Interviewer: The target is Mediator of RNA polymerase II transcription subunit 26, from Obtectomera.

Target sequence: MSNNAHELSNRLLNALDNNYNVVDMHTVNEIISVLERINITKELLETTRLGKHVNELRRKTTDPTLARRAKVLVKRWRDLVIPSVASPGHTGTMIN

Starting minibinder: QASAGMTLRERLEEMAREFIRRFTLLYDLYGPGAKDPEERREAREALDRQFRIFMARFRKVLAAQ

The predicted pose of the binder on its target:
């Protein structure tokens, strides 16, 4: 498991070109696998911009497996920001 | 959240930075390319909720003046 979300973001971008085409599929797959296993916080998503990078990868990639994995990650991260059903003890209060 | 030692200016600046970070995150996750009507509605609801939270905090800061 990676200990540094900022490093994951940098490595992901270095594996992509300026149009989010995959240059290094091995690295992209490794980074996506790490992201699938960790519980990234809202704050880390905000500072790393991983939400932007993974969502753009989802939209741009022609690899259907990669697109599906990215789509699942984006949906998970959307749930961090706007939970569909509040869990009383899960993330604190909805007010904050 | 305000601390006892923060000035009004410092509190407002922190609130603005937090709002910008959250707005940016919503934009990142929904992008400009939310094509599905359900996703667009979800994005609007998320933005509206964050705006309401921001305004409630803003009003609290002003009331404590």
């Amino acid at each position: 498991m990676s200990n540094n979300a900022h490093e994951l973001s940098n490595r992901l971008l270095n594996a992509l070109d300026n149009n989010y085409n995959v240059v290094d599929m091995h690295t992209v797959n490794e980074i996506i696998s790490v992201l699938e296993r960790i519980n990234i916080t809202k704050e880390l998503l905000e500072t790393t911009r991983l939400g932007k990078h993974v969502n753009e990868l989802r939209r741009k990639t022609t690899d259907p497996t990669l697109a599906r994995r990215a789509k699942v990650l984006v949906k998970r991260w959307r749930d961090l920001v706007i939970p569909s059903v509040a869990s009383p003890g899960h993330t604190g209060t909805m007010i904050n | 959240q305000a601390s006892a030692g923060m000035t009004l200016r410092e509190r407002l600046e922190e609130m603005a930075r937090e709002f910008i970070r959250r707005f940016t995150l919503l934009y990142d996750l929904y992008g400009p390319g939310a094509k599905d009507p359900e996703e667009r509605r979800e994005a609007r609801e998320a933005l509206d909720r964050q705006f309401r939270i921001f305004m409630a905090r803003f009003r609290k800061v002003l009331a404590a003046q």

Designer: Every structure and outcome discussed here is computed rather than measured.

Interviewer: The first step changes the binder by I53→T. What happens?

Designer: I53, in helix 2, has no stable contact with the target, and the change is predicted to be neutral. Threonine finds no partner either. Small gains at target N55 and R59 appear elsewhere, but the starting design remains the current lead.

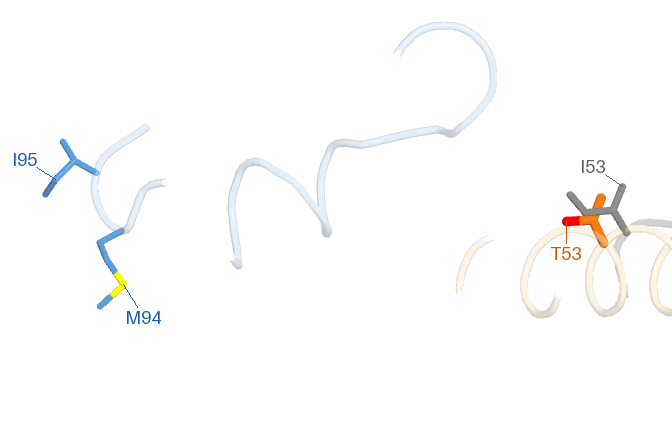
I53→T near target M94 and I95, with the old side chain gray, the new one orange and target residues blue. In every panel, a dashed line is a polar contact in that particular model; the text counts only contacts that most of the models share.

Interviewer: What about Q50→L, on the same helix?

Designer: Q50 only grazes target V81. The change is predicted to be beneficial and becomes the current lead. Leucine rests against target I82, probably a better partner for a nonpolar side chain than for an amide. Binder R22 also gains a hydrogen bond to the backbone of target V81, and binder L29 reaches target V74.

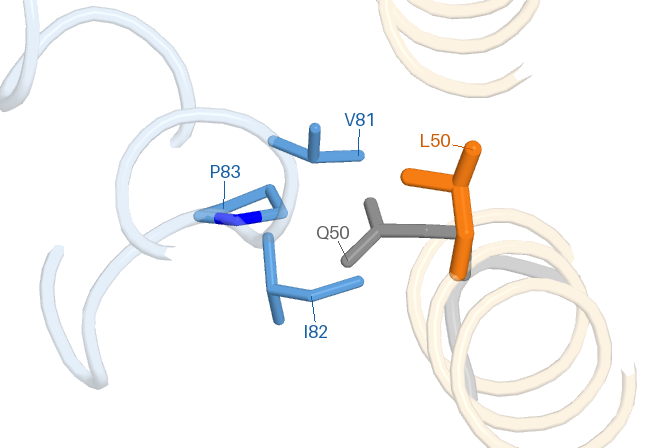
Q50→L beside target V81, I82 and P83.

Interviewer: With L50 in place, how does R22→H + L29→R + Y30→I fare?

Designer: All sit in helix 1. R22 lies against target K42 and hydrogen-bonds to the target backbone at L80 and V81. L29 nestles among target G51, V74, W77 and R78, its backbone bonding to N55 and R78, while Y30 leans on that same arginine. The combination is predicted to be strongly deleterious, and no reliable binding arrangement emerges. Putting charge into leucine's niche is a plausible cause, though the changes are not separated.

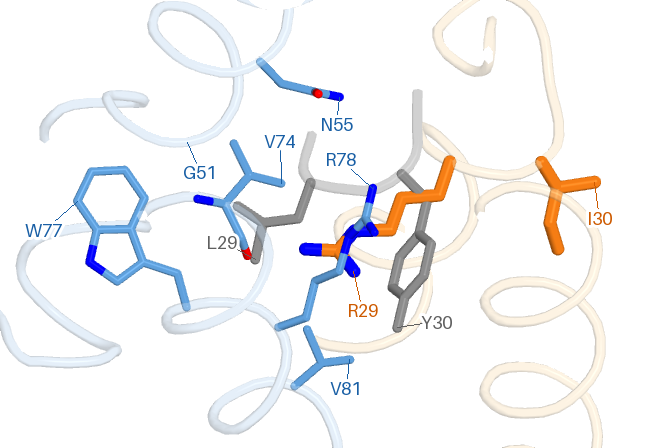
L29→R + Y30→I laid onto the earlier pose, near target G51, W77 and R78.

Interviewer: And I53→A?

Designer: In the current lead, I53 just brushes target I82. The prediction is neutral, so the change is not kept. Alanine has no lasting contact, and the binder shifts, trading some interactions for others. The larger side chain seems dispensable.

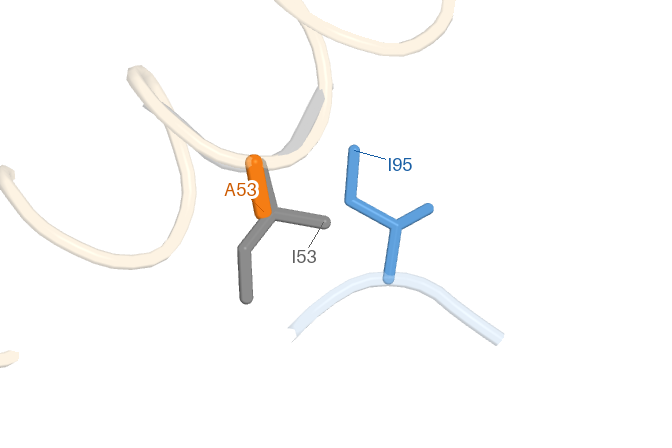
I53→A near target I95.

Interviewer: What comes of Y30→P + E39→T + I53→Y?

Designer: Y30 touches target R78, E39 in helix 2 forms salt bridges with target R58 and R78, and I53 skims target I82. This step is predicted to be highly deleterious. In a shifted pose, proline meets target N55 and V74, threonine grazes K71, and tyrosine reaches P83. The E39 salt bridges vanish, as does binder L29's backbone bond to target R78. Lost charge pairing and proline's distortion of the helix could both contribute.

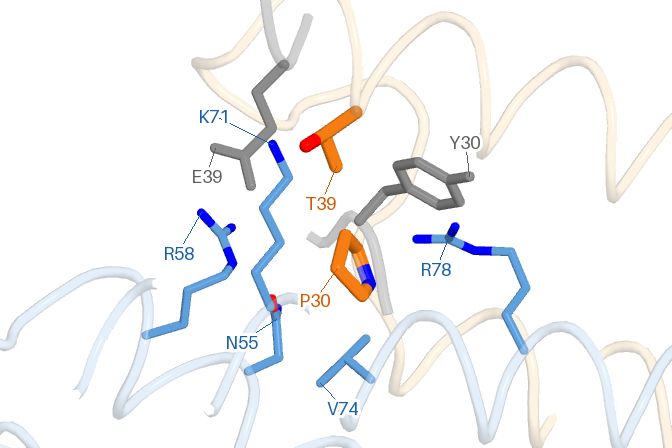
Y30→P + E39→T among target N55, R58, K71, V74 and R78.

Interviewer: How about L29→G + E39→A + F54→N?

Designer: L29 fills the niche by target W77, E39 pairs with the target arginines, and F54 has no regular target partner. Together the changes are predicted to be severely deleterious, leaving no dependable pose. Removing nonpolar bulk and a complementary charge at once may be too much.

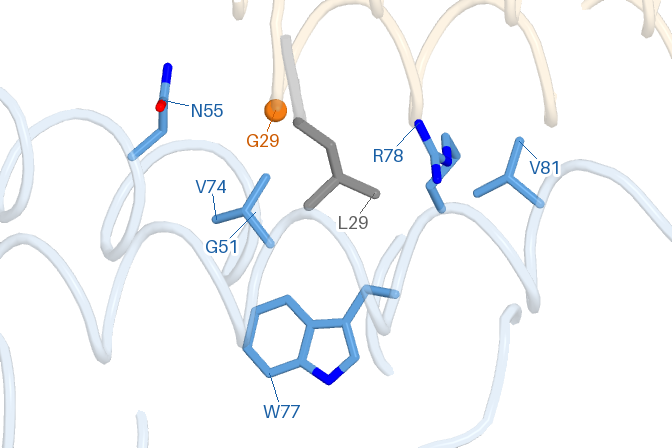
L29→G with target G51, V74, W77 and R78.

Interviewer: What does L50→M do?

Designer: L50 sits against target I82, and replacing it is predicted to be deleterious. Methionine makes only glancing contact there. Being nonpolar is apparently not enough, and a compact, branched side chain may fit better than a long, flexible one.

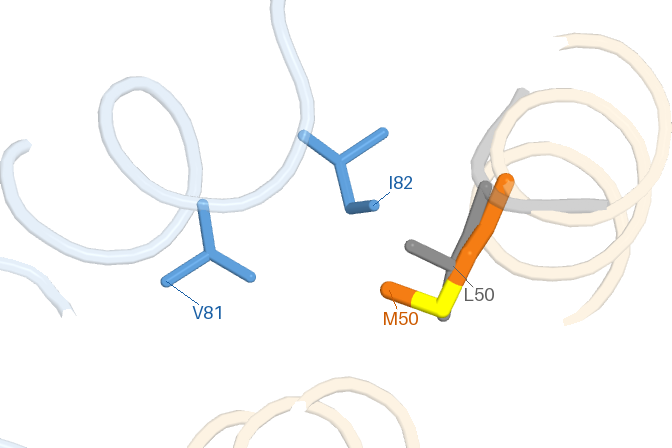
L50→M beside target V81 and I82.

Interviewer: And R57→Q, further along helix 2?

Designer: R57 has no persistent target contact. This change is predicted to be neutral, and the current lead stands. Glutamine stays clear too, and the gains and losses elsewhere seem to balance.

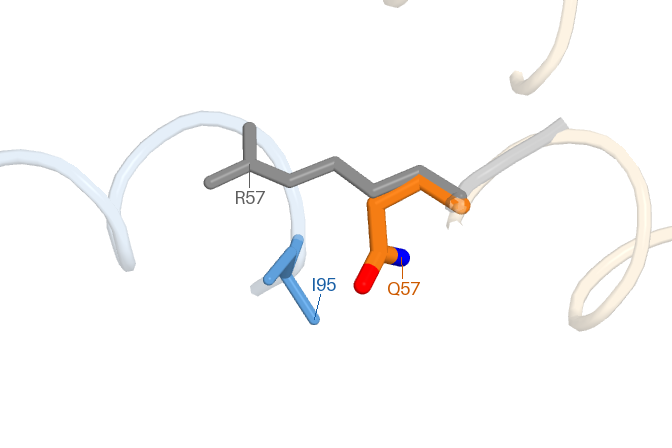
R57→Q near target I95.

Interviewer: What happens with L29→Y?

Designer: Leucine contacts target G51, V74, W77 and R78. Tyrosine is predicted to be strongly deleterious. It keeps those neighbors and adds target V81 and I82, but the binder moves: its R22 and L25 leave target K42, and R22 loses its bond to target V81. The ring probably needs more room than the niche offers, so touching more residues does not mean fitting better.

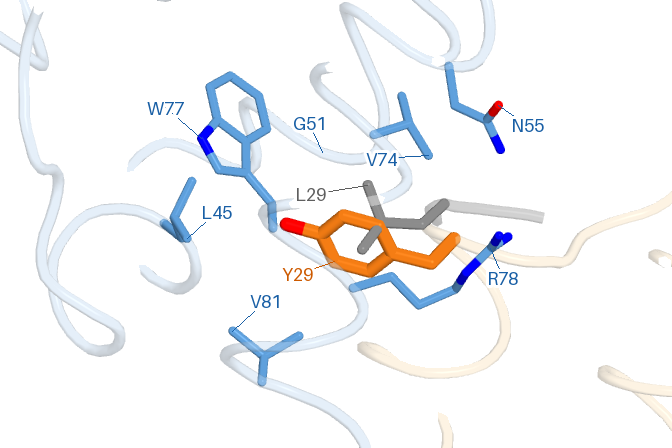
L29→Y among target G51, V74, W77, R78 and V81.

Interviewer: Next is R22→M + E39→F + R49→K.

Designer: R22 bonds to the target backbone, E39 pairs with target R58 and R78, and the binder's R49 lies against target I82. The predicted effect is highly deleterious. Methionine touches target P83, phenylalanine lies along target R58, K71 and R78, and lysine keeps the I82 contact. Nonpolar contact seems a poor substitute for the lost hydrogen bonds and salt bridges, though no single change can be blamed.

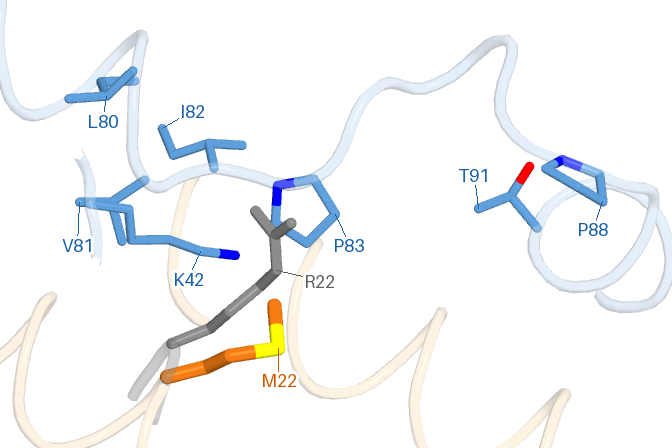
R22→M near target K42, L80, V81 and P83.

Interviewer: What about F54→L?

Designer: F54 makes no consistent contact with the target. The change is predicted to be deleterious. Leucine makes none either, while binder R22 loses its hold on target K42 and V81. The contacts don't fully explain this; phenylalanine may support the binder's own fold.

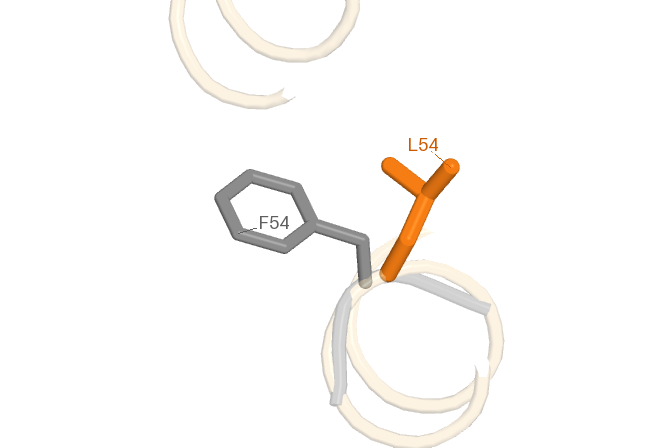
F54→L, with no target residue close enough to draw.

Interviewer: And L29→G by itself?

Designer: L29 uses its side chain in the niche by target W77 and its backbone to bond with target N55 and R78. Glycine is predicted to be severely deleterious. The backbone bonds survive, but the side-chain contacts disappear. Taken with tyrosine, this suggests the niche needs filling by something of leucine's size. Glycine may also loosen the helix.

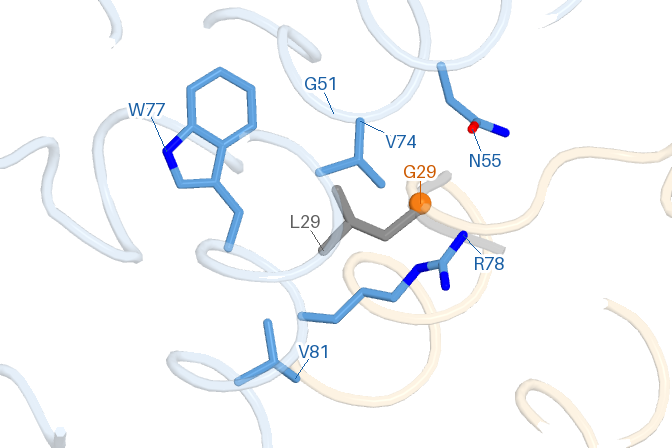
L29→G near target N55, W77 and R78.

Interviewer: How does R21→L + L50→V + I53→A turn out?

Designer: R21 touches target E46, while L50 rests on target I82 and I53 grazes it. This step is predicted to be beneficial, and all three changes enter the current lead. L21 lies across target K42, E43 and E46, perhaps against the carbon stretches of those charged side chains. V50 and A53 both meet target P83, and binder L26 and A46 pick up target I82. Smaller side chains may let helix 2 settle against that loop. I53→A alone is neutral in the earlier prediction, but the credit here cannot be divided.

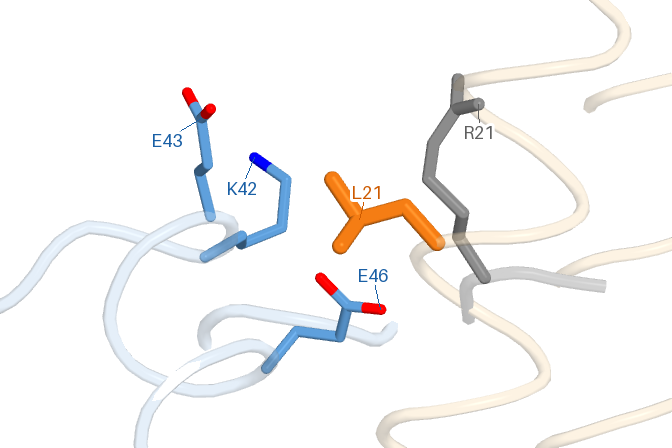
R21→L beside target K42, E43 and E46.

Interviewer: From that design, what does R22→L + D28→Y + E39→K do?

Designer: R22 bonds to the backbone of target V81. D28 touches target K52 and forms a salt bridge with the target's R49, and E39 pairs with target R58 and R78. The set is predicted to be strongly deleterious, with no trustworthy pose. A likely reason is that both acids facing positive target residues are gone, one replaced by a repelling charge.

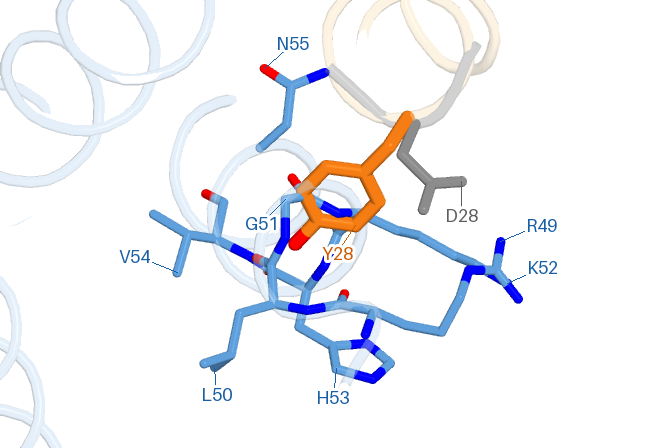
D28→Y laid onto the earlier pose, near target R49, K52 and N55.

Interviewer: And T24→I + L29→Q + E45→D?

Designer: T24 touches target E46, L29 sits by target G51, W77 and R78, and E45 has no stable target partner. Here the prediction is highly deleterious, and the binder cannot be placed with confidence. I suspect the polar glutamine, given how sensitive position 29 is, but this step does not isolate it.

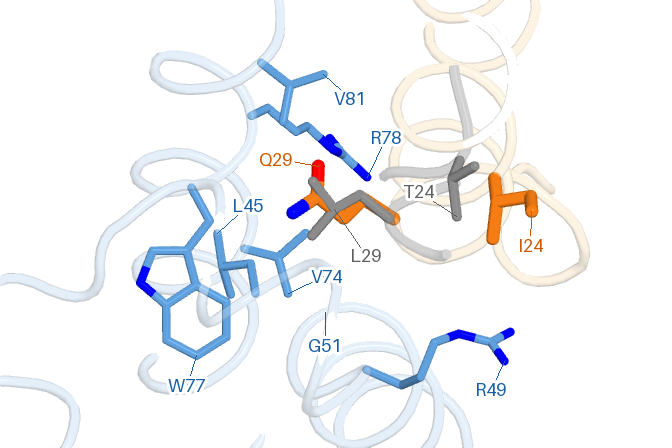
T24→I + L29→Q near target L45, R49, W77 and R78.

Interviewer: What about E45→A + K60→A + V61→I?

Designer: None of these helix 2 residues holds on to the target. The changes are predicted to be neutral and are not carried forward. The replacements also stay off the interface, which probably explains the tolerance, although binder R49 gains a hydrogen bond to the backbone of target P83.

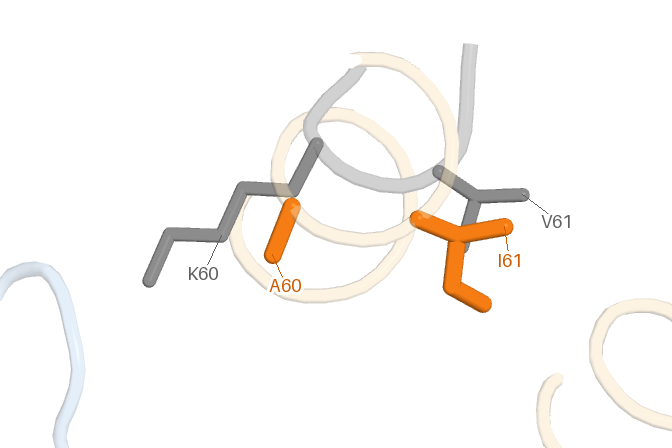
K60→A + V61→I, with no target residue near enough to show.

Interviewer: How does T24→A do?

Designer: T24 leans on target E46. Alanine is predicted to be neutral, so threonine stays. The smaller residue hardly reaches E46, suggesting that this contact contributes little.

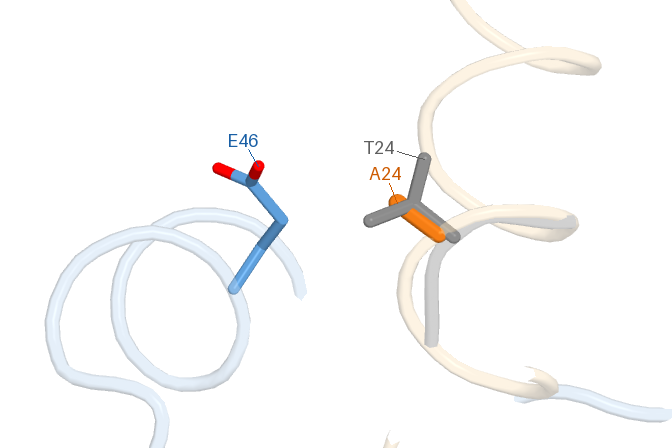
T24→A beside target E46.

Interviewer: And L21→D + E39→Q + V50→Y?

Designer: L21 spans target K42, E43 and E46, E39 bridges target R58 and R78, and V50 meets target P83. This combination is predicted to be strongly deleterious. Aspartate puts negative charge beside target E46, glutamine manages only a hydrogen bond to target R78, and tyrosine just skims target I82. Repulsion, lost salt bridges and excess bulk may each play a part.

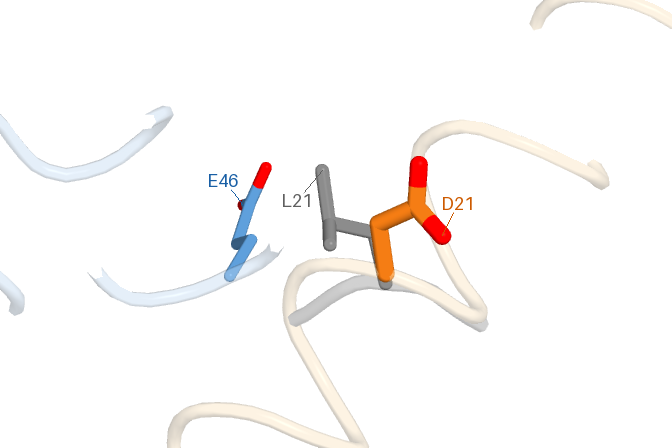
L21→D beside target E46.

Interviewer: Which design is best overall?

Designer: The one carrying R21→L + Q50→V + I53→A relative to the start. It is predicted to be far better than the starting design, with a confidently modelled interface.

Final sequence: QASAGMTLRERLEEMAREFILRFTLLYDLYGPGAKDPEERREAREALDRVFRAFMARFRKVLAAQ

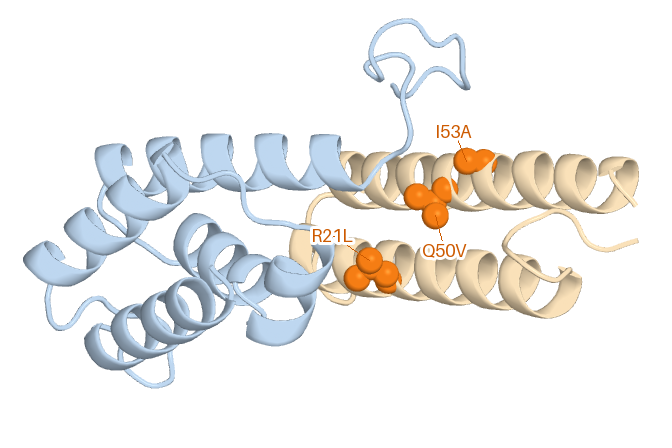
The final complex, with the target pale blue, the binder pale orange and side chains that differ from the start as orange spheres.

Interviewer: So what does this target want from a binder?

Designer: The predictions most clearly favor leucine at binder position 29, filling the niche by target G51, W77 and R78. Binder L21, L25 and L26 extend the nonpolar face across target K42, L45, E46, V81 and I82, though L25 and L26 are never varied. On helix 2, a compact, branched nonpolar residue at 50 suits the target's I82 and P83 loop, and alanine suffices at 53.

Around that core, they favor acids at binder positions 28 and 39, facing target R49, R58 and R78, and arginine at 22 to bond with the target backbone. That evidence comes from combined changes, so it is less certain. They argue against emptying, enlarging or adding polarity at position 29, placing an acid at 21, using long or bulky residues at 50, and replacing binder F54, even though it lies off the interface.